# Designing a minibinder against ribonuclease VapC

The target is ribonuclease VapC from Actinomycetes, possibly a single domain of it.

Target sequence: MSSALLDTSALINAVDADAVEELPFDRLFISSLSYAELRLGLVTARDVRTLRQRSRRIESIERSFGRGLPFDDACALEYEQLVQLSVDHGLSARSHTVDRMIAAVAVAHEIPLVTSNGSDVRGLESVLDIVVL

Starting binder sequence: RRYLLVMYVPAARFPRYFALLEDHAARRTARAGPGVRYVVRAEPDPDTGTVTLRLFRLRADDPDDDEAALAR

The predicted pose of the binder on its target:
């Protein structure tokens, strides 16, 4: 039984390309943080067409993935480690905050992270399997 | 675009992700009708320490779909 967590970038890319079924994992998860990022897009939509597009994308994601994995206290503990690793690799402690929180969800659940932006999670390879799309 | 999916995986973890993608391709092929199969190709990238995995759909009625040509 293989599982993976999609970050927001991989989620959008896989859904937009109609390629979720091409991913080879038995079970795919997303984080509640990704739903938060997607729902921000409903607030910032500047017209009805964009709002409808973004709403339809969220509905499709809900059908495919259901409930997002929560960012809880266990994730917060892992997040500290991930920020420390990022700083050790010369990255800012204050950059890519949501991406690192999502990576912490993957670490806490002991599953690989799937991302379209490998550079956003550079330095975390010692504690997390990272699969880039 | 010739492939359905590309994955860049750590070289140290390559056997796991290659096996996952090959099992997926085999299941897709078993479900596909006659004349369609799914194949996986792997290309190591020693400069980045990763392996590029690509999933292709090959149709027997498409002369551009030659498994040997995917080695390129």
């Amino acid at each position: 039984m293989s599982s993976a967590l999609l970050d927001t970038s991989a989620l959008i890319n896989a859904v937009d390309a109609d390629a979720v079924e091409e991913l080879p994992f038995d079970r795919l998860f997303i984080s509640s943080l990704s739903y938060a990022e997607l729902r921000l897009g409903l607030v910032t939509a500047r017209d009805v067409r964009t709002l409808r597009q973004r709403s339809r994308r969220i509905e499709s994601i809900e059908r495919s993935f259901g409930r997002g994995l929560p960012f809880d206290d266990a994730c917060a503990l892992e997040y500290e480690q991930l920020v420390q690793l990022s700083v050790d690799h010369g990255l800012s402690a204050r950059s890519h905050t949501v991406d690192r929180m999502i990576a912490a969800v993957a670490v806490a659940h002991e599953i690989p992270l799937v991302t379209s932006n490998g550079s956003d999670v550079r330095g975390l390879e010692s504690v997390l399997d990272i699969v880039v799309l | 675009r010739r492939y359905l999916l590309v994955m860049y995986v750590p070289a140290a973890r390559f056997p796991r992700y290659f096996a996952l993608l090959e099992d997926h391709a085999a299941r897709r092929t078993a479900r596909a009708g006659p004349g369609v199969r799914y194949v996986v190709r792997a290309e190591p990238d020693p400069d980045t320490g990763t392996v590029t995995l690509r999933l292709f759909r090959l149709r027997a009625d498409d002369p551009d779909d030659d498994e040997a040509a995917l080695a390129r």

All structures here, and all judgments of whether a swap strengthens, weakens or preserves binding, are computed rather than measured.

## 1. Positions 17 and 21

The binder bearing isoleucine in place of Tyr17 and methionine in place of Leu21 is predicted to engage the target far less tightly than the template (the best design so far, here the starting binder).

Both sit in the binder's first helix. Tyr17 rests against the target's Phe25, Asp129 and Val131 and hydrogen-bonds to Asp129, while Leu21 touches target Pro24. The variant has no reliable pose. Losing the aromatic ring may matter, but the swaps cannot be separated.

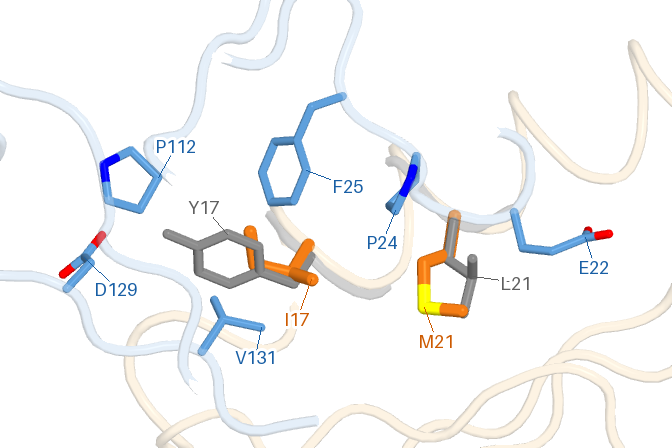
Isoleucine for Tyr17 and methionine for Leu21, laid onto the template's pose, with old side chains gray, new ones orange and target residues, including Pro24, Phe25 and Asp129, blue. Dashes in these pictures mark polar contacts in a single prediction; only those that persist from model to model count as bonds in the text.

## 2. Position 8

With aspartate in place of Tyr8, the complex is expected to form less readily.

Tyr8, on the binder's first strand, packs against target Val132 and Leu133. Aspartate keeps the backbone hydrogen bond to Val132 but loses the packing, and binder Leu20 leaves target Pro24. A short, charged side chain probably covers these nonpolar residues poorly.

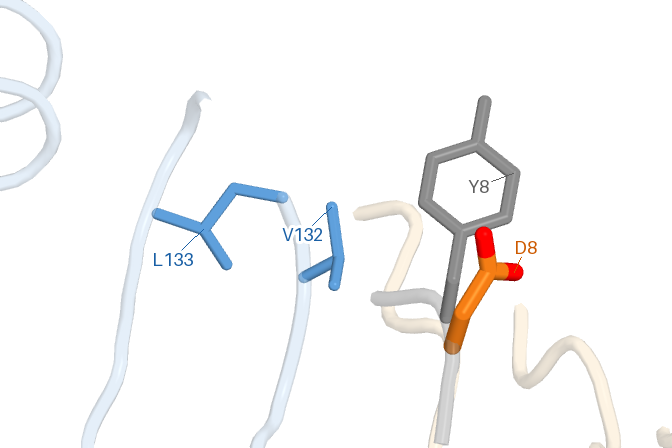
Aspartate for Tyr8, beside target Val132 and Leu133.

## 3. Positions 13 and 20

At a glance, valine in place of Arg13 with arginine in place of Leu20 seems to hurt predicted binding badly.

In the first helix, Arg13 forms a salt bridge with target Asp129, which valine only grazes. Position 20 trades target Pro24 and Phe25 for Ser2, and binder Tyr17 loses its hydrogen bond to Asp129. Either the lost charge pair or the new charge near a nonpolar patch could be responsible.

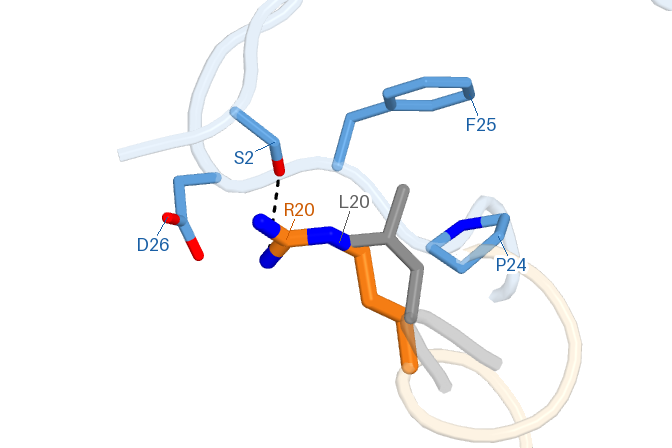
Arginine for Leu20, near target Ser2, Pro24 and Phe25.

## 4. Position 6

The binder bearing alanine in place of Val6 is predicted to engage the target more tightly than the template does.

Both side chains only brush target Val132 and Leu133 from the first strand, so the contacts do not explain the gain. Ala6 joins the template.

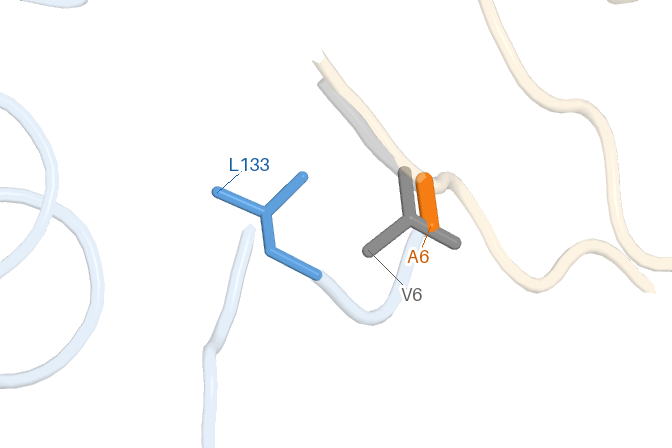
Alanine for Val6, near target Leu133.

## 5. Positions 28 and 55

With tyrosine in place of Arg28 and serine in place of Leu55, the complex is expected to form far less readily.

Arg28, in the first helix, makes a salt bridge with target Glu22, whereas tyrosine only leans against it. On the third strand, serine loses leucine's faint contact with Glu22. Binder Leu4 and Leu5 also leave that residue. The missing charge pair is a plausible cause, though serine could also disturb the binder's fold.

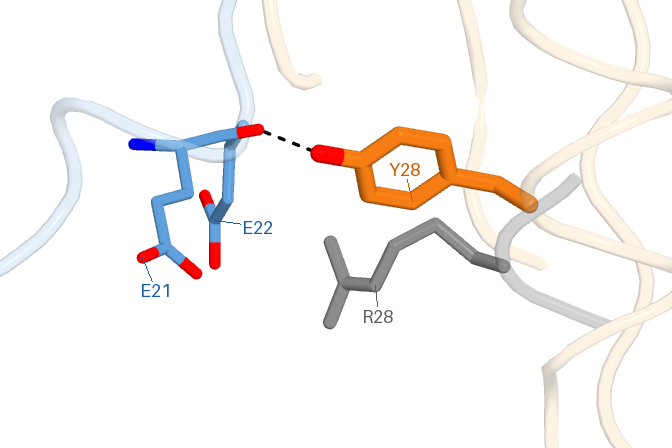
Tyrosine for Arg28, near target Glu21 and Glu22.

## 6. Positions 10 and 20

On a first look, arginine in place of Pro10 with methionine in place of Leu20 seems to help predicted binding.

Pro10, on the first strand, hardly reaches target Ile130. Arginine lies along the target's Ser126, Val127 and Leu128, hydrogen-bonds to the Val127 backbone, and holds Asp129 through a backbone hydrogen bond and a salt bridge. Met20 keeps target Pro24 and Phe25 and adds Ser2.

The pose shifts, bringing binder Arg1 and Leu5 to target Leu133. This comparison cannot divide the credit, and both swaps enter the template.

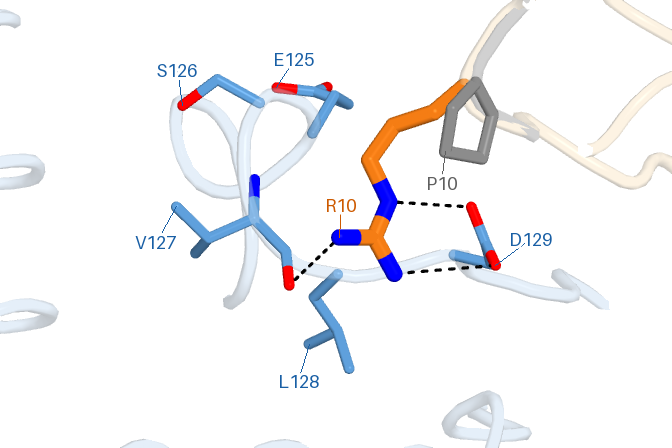
Arginine for Pro10 beside target Glu125 through Asp129, with the old binder laid onto the new pose.

## 7. Position 45

The binder bearing asparagine in place of Asp45 is predicted to engage the target about as tightly as the template does.

Neither residue makes lasting target contact from the second strand, which probably explains why the charge matters little. The template keeps Asp45.

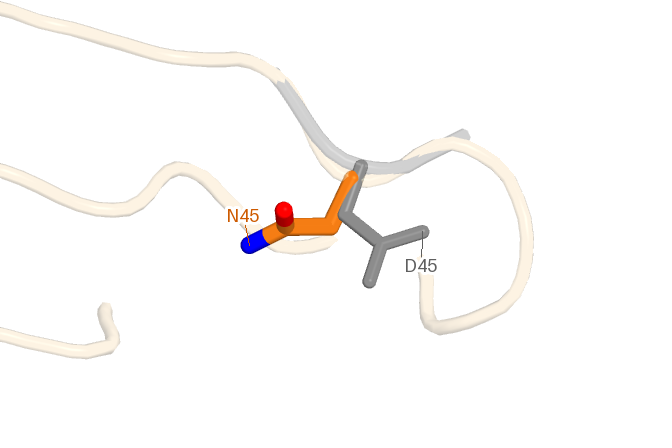
Asparagine for Asp45, with no target residue close enough to draw.

## 8. Position 5

With arginine in place of Leu5, the complex is expected to form far less readily.

Leu5, on the first strand, packs against target Pro24 and Leu133. Arginine leaves Pro24, touches Val132 and Leu133, and forms a backbone hydrogen bond with Val132. Binder Arg1 loses its bond to Leu133. The strand appears to rearrange, perhaps because a charge suits leucine's nonpolar site poorly, so new contacts need not mean improvement.

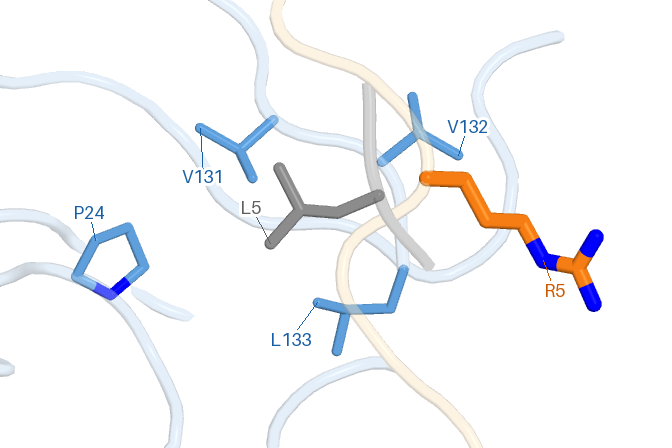
Arginine for Leu5, near target Pro24, Val131, Val132 and Leu133.

## 9. Positions 4 and 47

At a glance, valine in place of Leu4 with glutamate in place of Asp47 seems neutral for predicted binding.

Position 4, on the first strand, only skims target Leu133 either way, and loop position 47 stays clear of the target. Neither swap is kept.

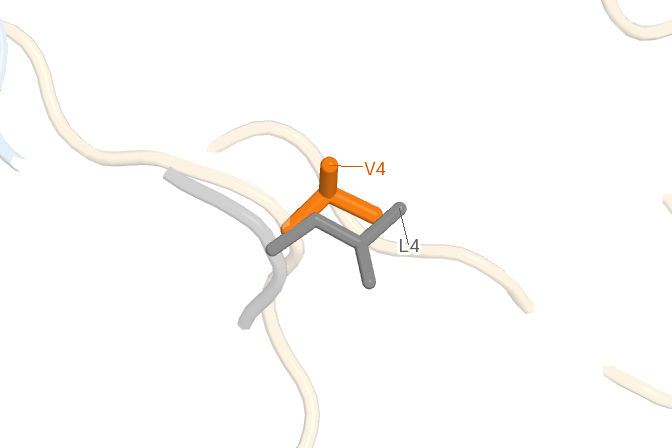
Valine for Leu4, with no target residue close enough to draw.

## 10. Position 17

The binder bearing phenylalanine in place of Tyr17 is predicted to engage the target about as tightly as the template does.

In the current pose, Tyr17 packs against target Pro112 and Asp129 without a hydrogen bond. Phenylalanine keeps both contacts, suggesting that the hydroxyl is dispensable here. Tyr17 stays.

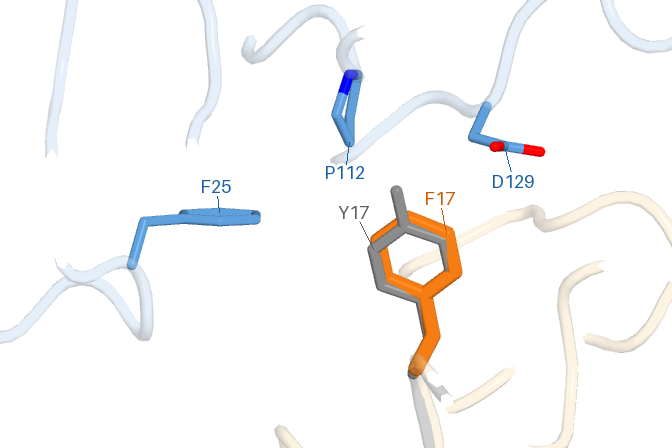
Phenylalanine for Tyr17, near target Phe25, Pro112 and Asp129.

## 11. Position 47

With glutamate in place of Asp47 alone, the complex is expected to form about as readily.

The swap preserves the charge in a loop with no lasting target contact. The template is unchanged.

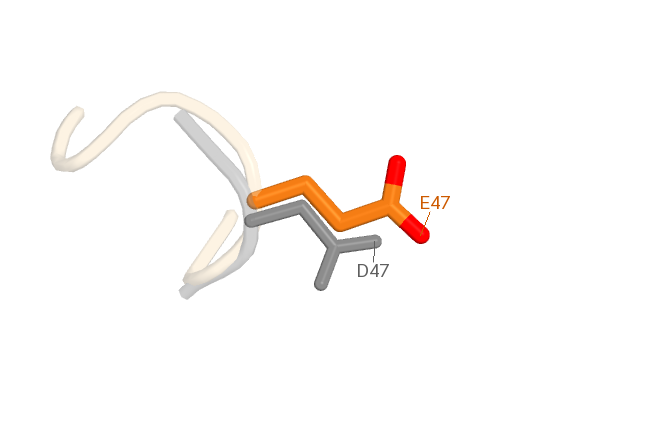
Glutamate for Asp47, with no target residue close enough to draw.

## 12. Position 10

On a first look, leucine in place of Arg10 seems to hurt predicted binding severely.

The variant yields no dependable pose. Leucine's side chain can supply neither a salt bridge to target Asp129 nor a hydrogen bond to the Val127 backbone, so this site probably needs more than bulk.

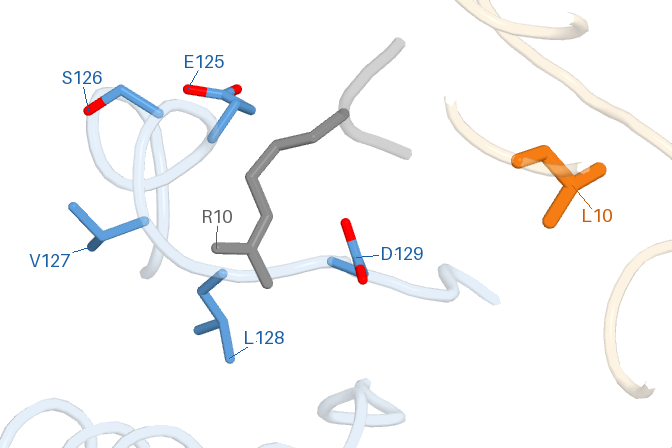
Leucine for Arg10, laid onto the template's pose beside target Glu125 through Asp129.

## 13. Position 28

The binder bearing tryptophan in place of Arg28 is predicted to engage the target less tightly than the template does.

Tryptophan spreads over target Glu22, Leu23 and Pro24 but gives up the salt bridge, and binder His24 loses its hydrogen bond to the Glu22 backbone. Broader packing apparently fails to replace these polar interactions.

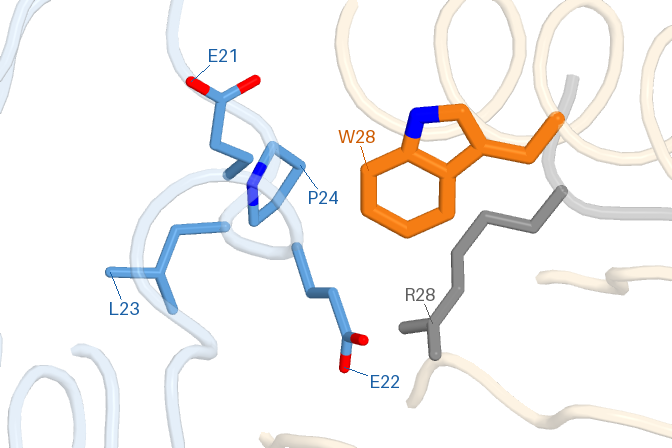
Tryptophan for Arg28, beside target Glu21 through Pro24.

## 14. Positions 46 and 47

With glutamate in place of both Pro46 and Asp47, the complex is expected to form about as readily.

These loop positions have no steady hold on the target before or after, so the extra charge probably goes unfelt. Neither swap is kept.

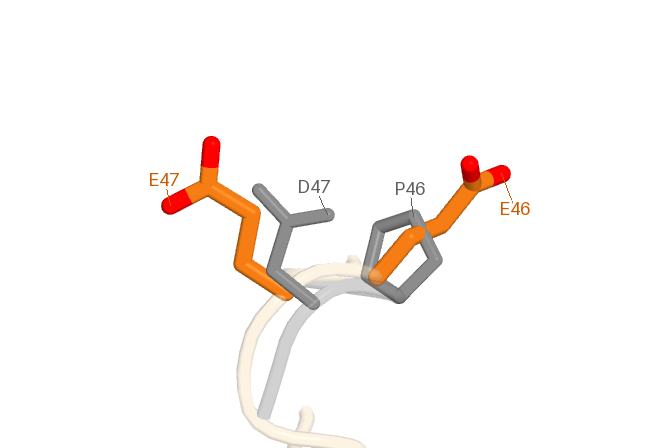
Glutamates for Pro46 and Asp47, with no target residue close enough to draw.

## 15. Position 20

At a glance, valine in place of Met20 seems neutral for predicted binding.

The shorter valine keeps target Ser2 but loses Pro24 and Phe25. Binder Met7 picks up Phe25, which may compensate. Met20 stays, although its reach appears optional.

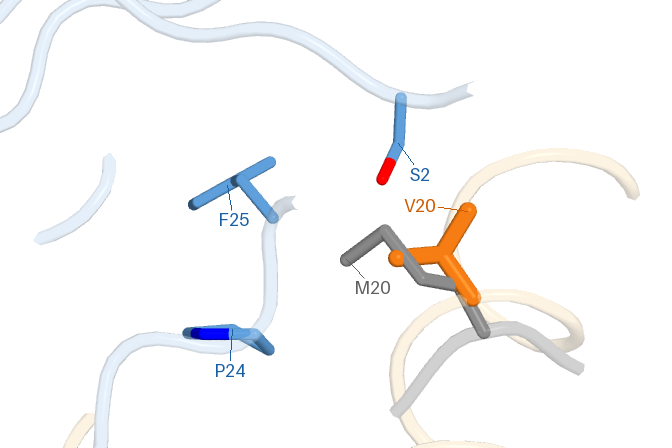
Valine for Met20, near target Ser2, Pro24 and Phe25.

## 16. Position 28

The binder bearing lysine in place of Arg28 is predicted to engage the target about as tightly as the template does.

Lysine loses the packing against target Glu22 but preserves the salt bridge. Together with the tyrosine and tryptophan variants, this suggests that positive charge is what counts. Arg28 remains.

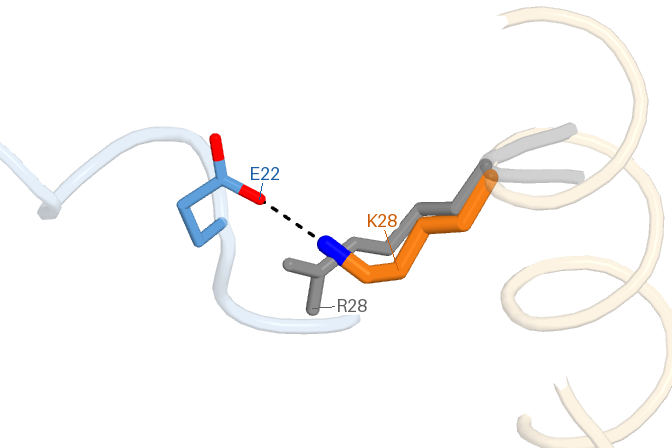
Lysine for Arg28, beside target Glu22.

## 17. Position 10

With proline in place of Arg10, the complex is expected to form less readily.

Restoring proline removes the contacts with target Ser126 through Leu128 and leaves only a faint touch on Asp129. Binder Met20 also leaves target Pro24. Since methionine is still present, this supports a contribution from Arg10 to the gain in variant 6. The contacts do not explain why proline costs less than leucine.

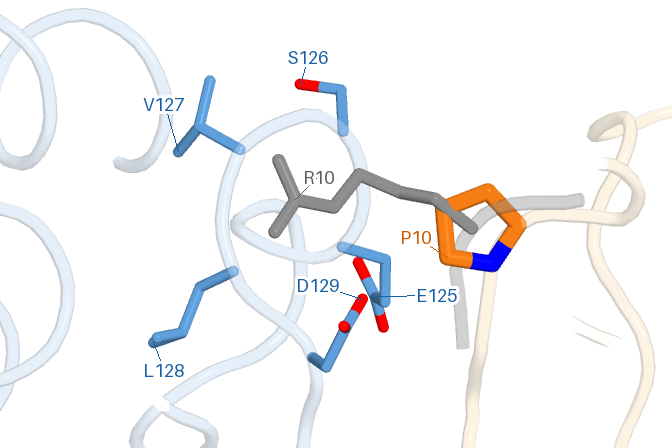
Proline for Arg10, beside target Glu125 through Asp129.

## What this target wants from a binder

The best design is variant 6, which carries Ala6, Arg10 and Met20 and is predicted to bind far better than the starting binder, with a confidently modelled interface.

Final binder sequence: RRYLLAMYVRAARFPRYFAMLEDHAARRTARAGPGVRYVVRAEPDPDTGTVTLRLFRLRADDPDDDEAALAR

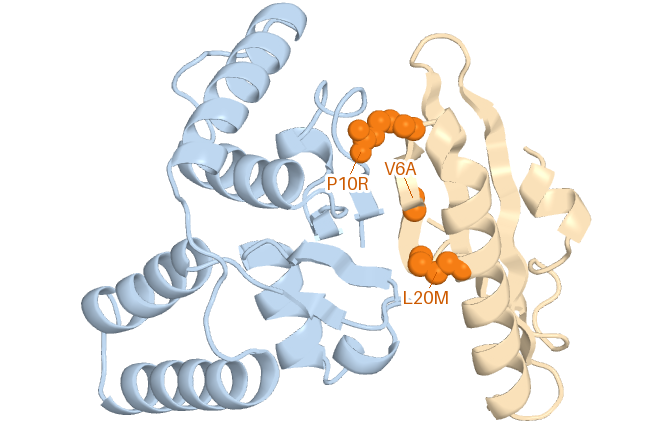
The final complex, with the target pale blue, the binder pale orange and side chains that differ from the start as orange spheres.

The predictions favor a binder strand paired with the target's, through backbone hydrogen bonds from Ala6 to target Val132 and from Tyr8 to target Ile130. Around these they favor leucine at binder position 5, alanine over valine at 6 and tyrosine over aspartate at 8.

They also favor positive charges facing two target acids. Binder Arg10 and Arg13 meet Asp129, with the clearer evidence for Arg10, while arginine or lysine at 28 meets Glu22. Along the binder's helix, either tyrosine or phenylalanine serves at 17, and methionine or valine at 20, while Leu21 and His24 cover target Pro24.

The predictions argue against arginine at binder position 5, aspartate at 8, and trading the charges at 10 or 28 for nonpolar side chains. The swaps tried at 45 to 47, away from the interface, offer no predicted gain.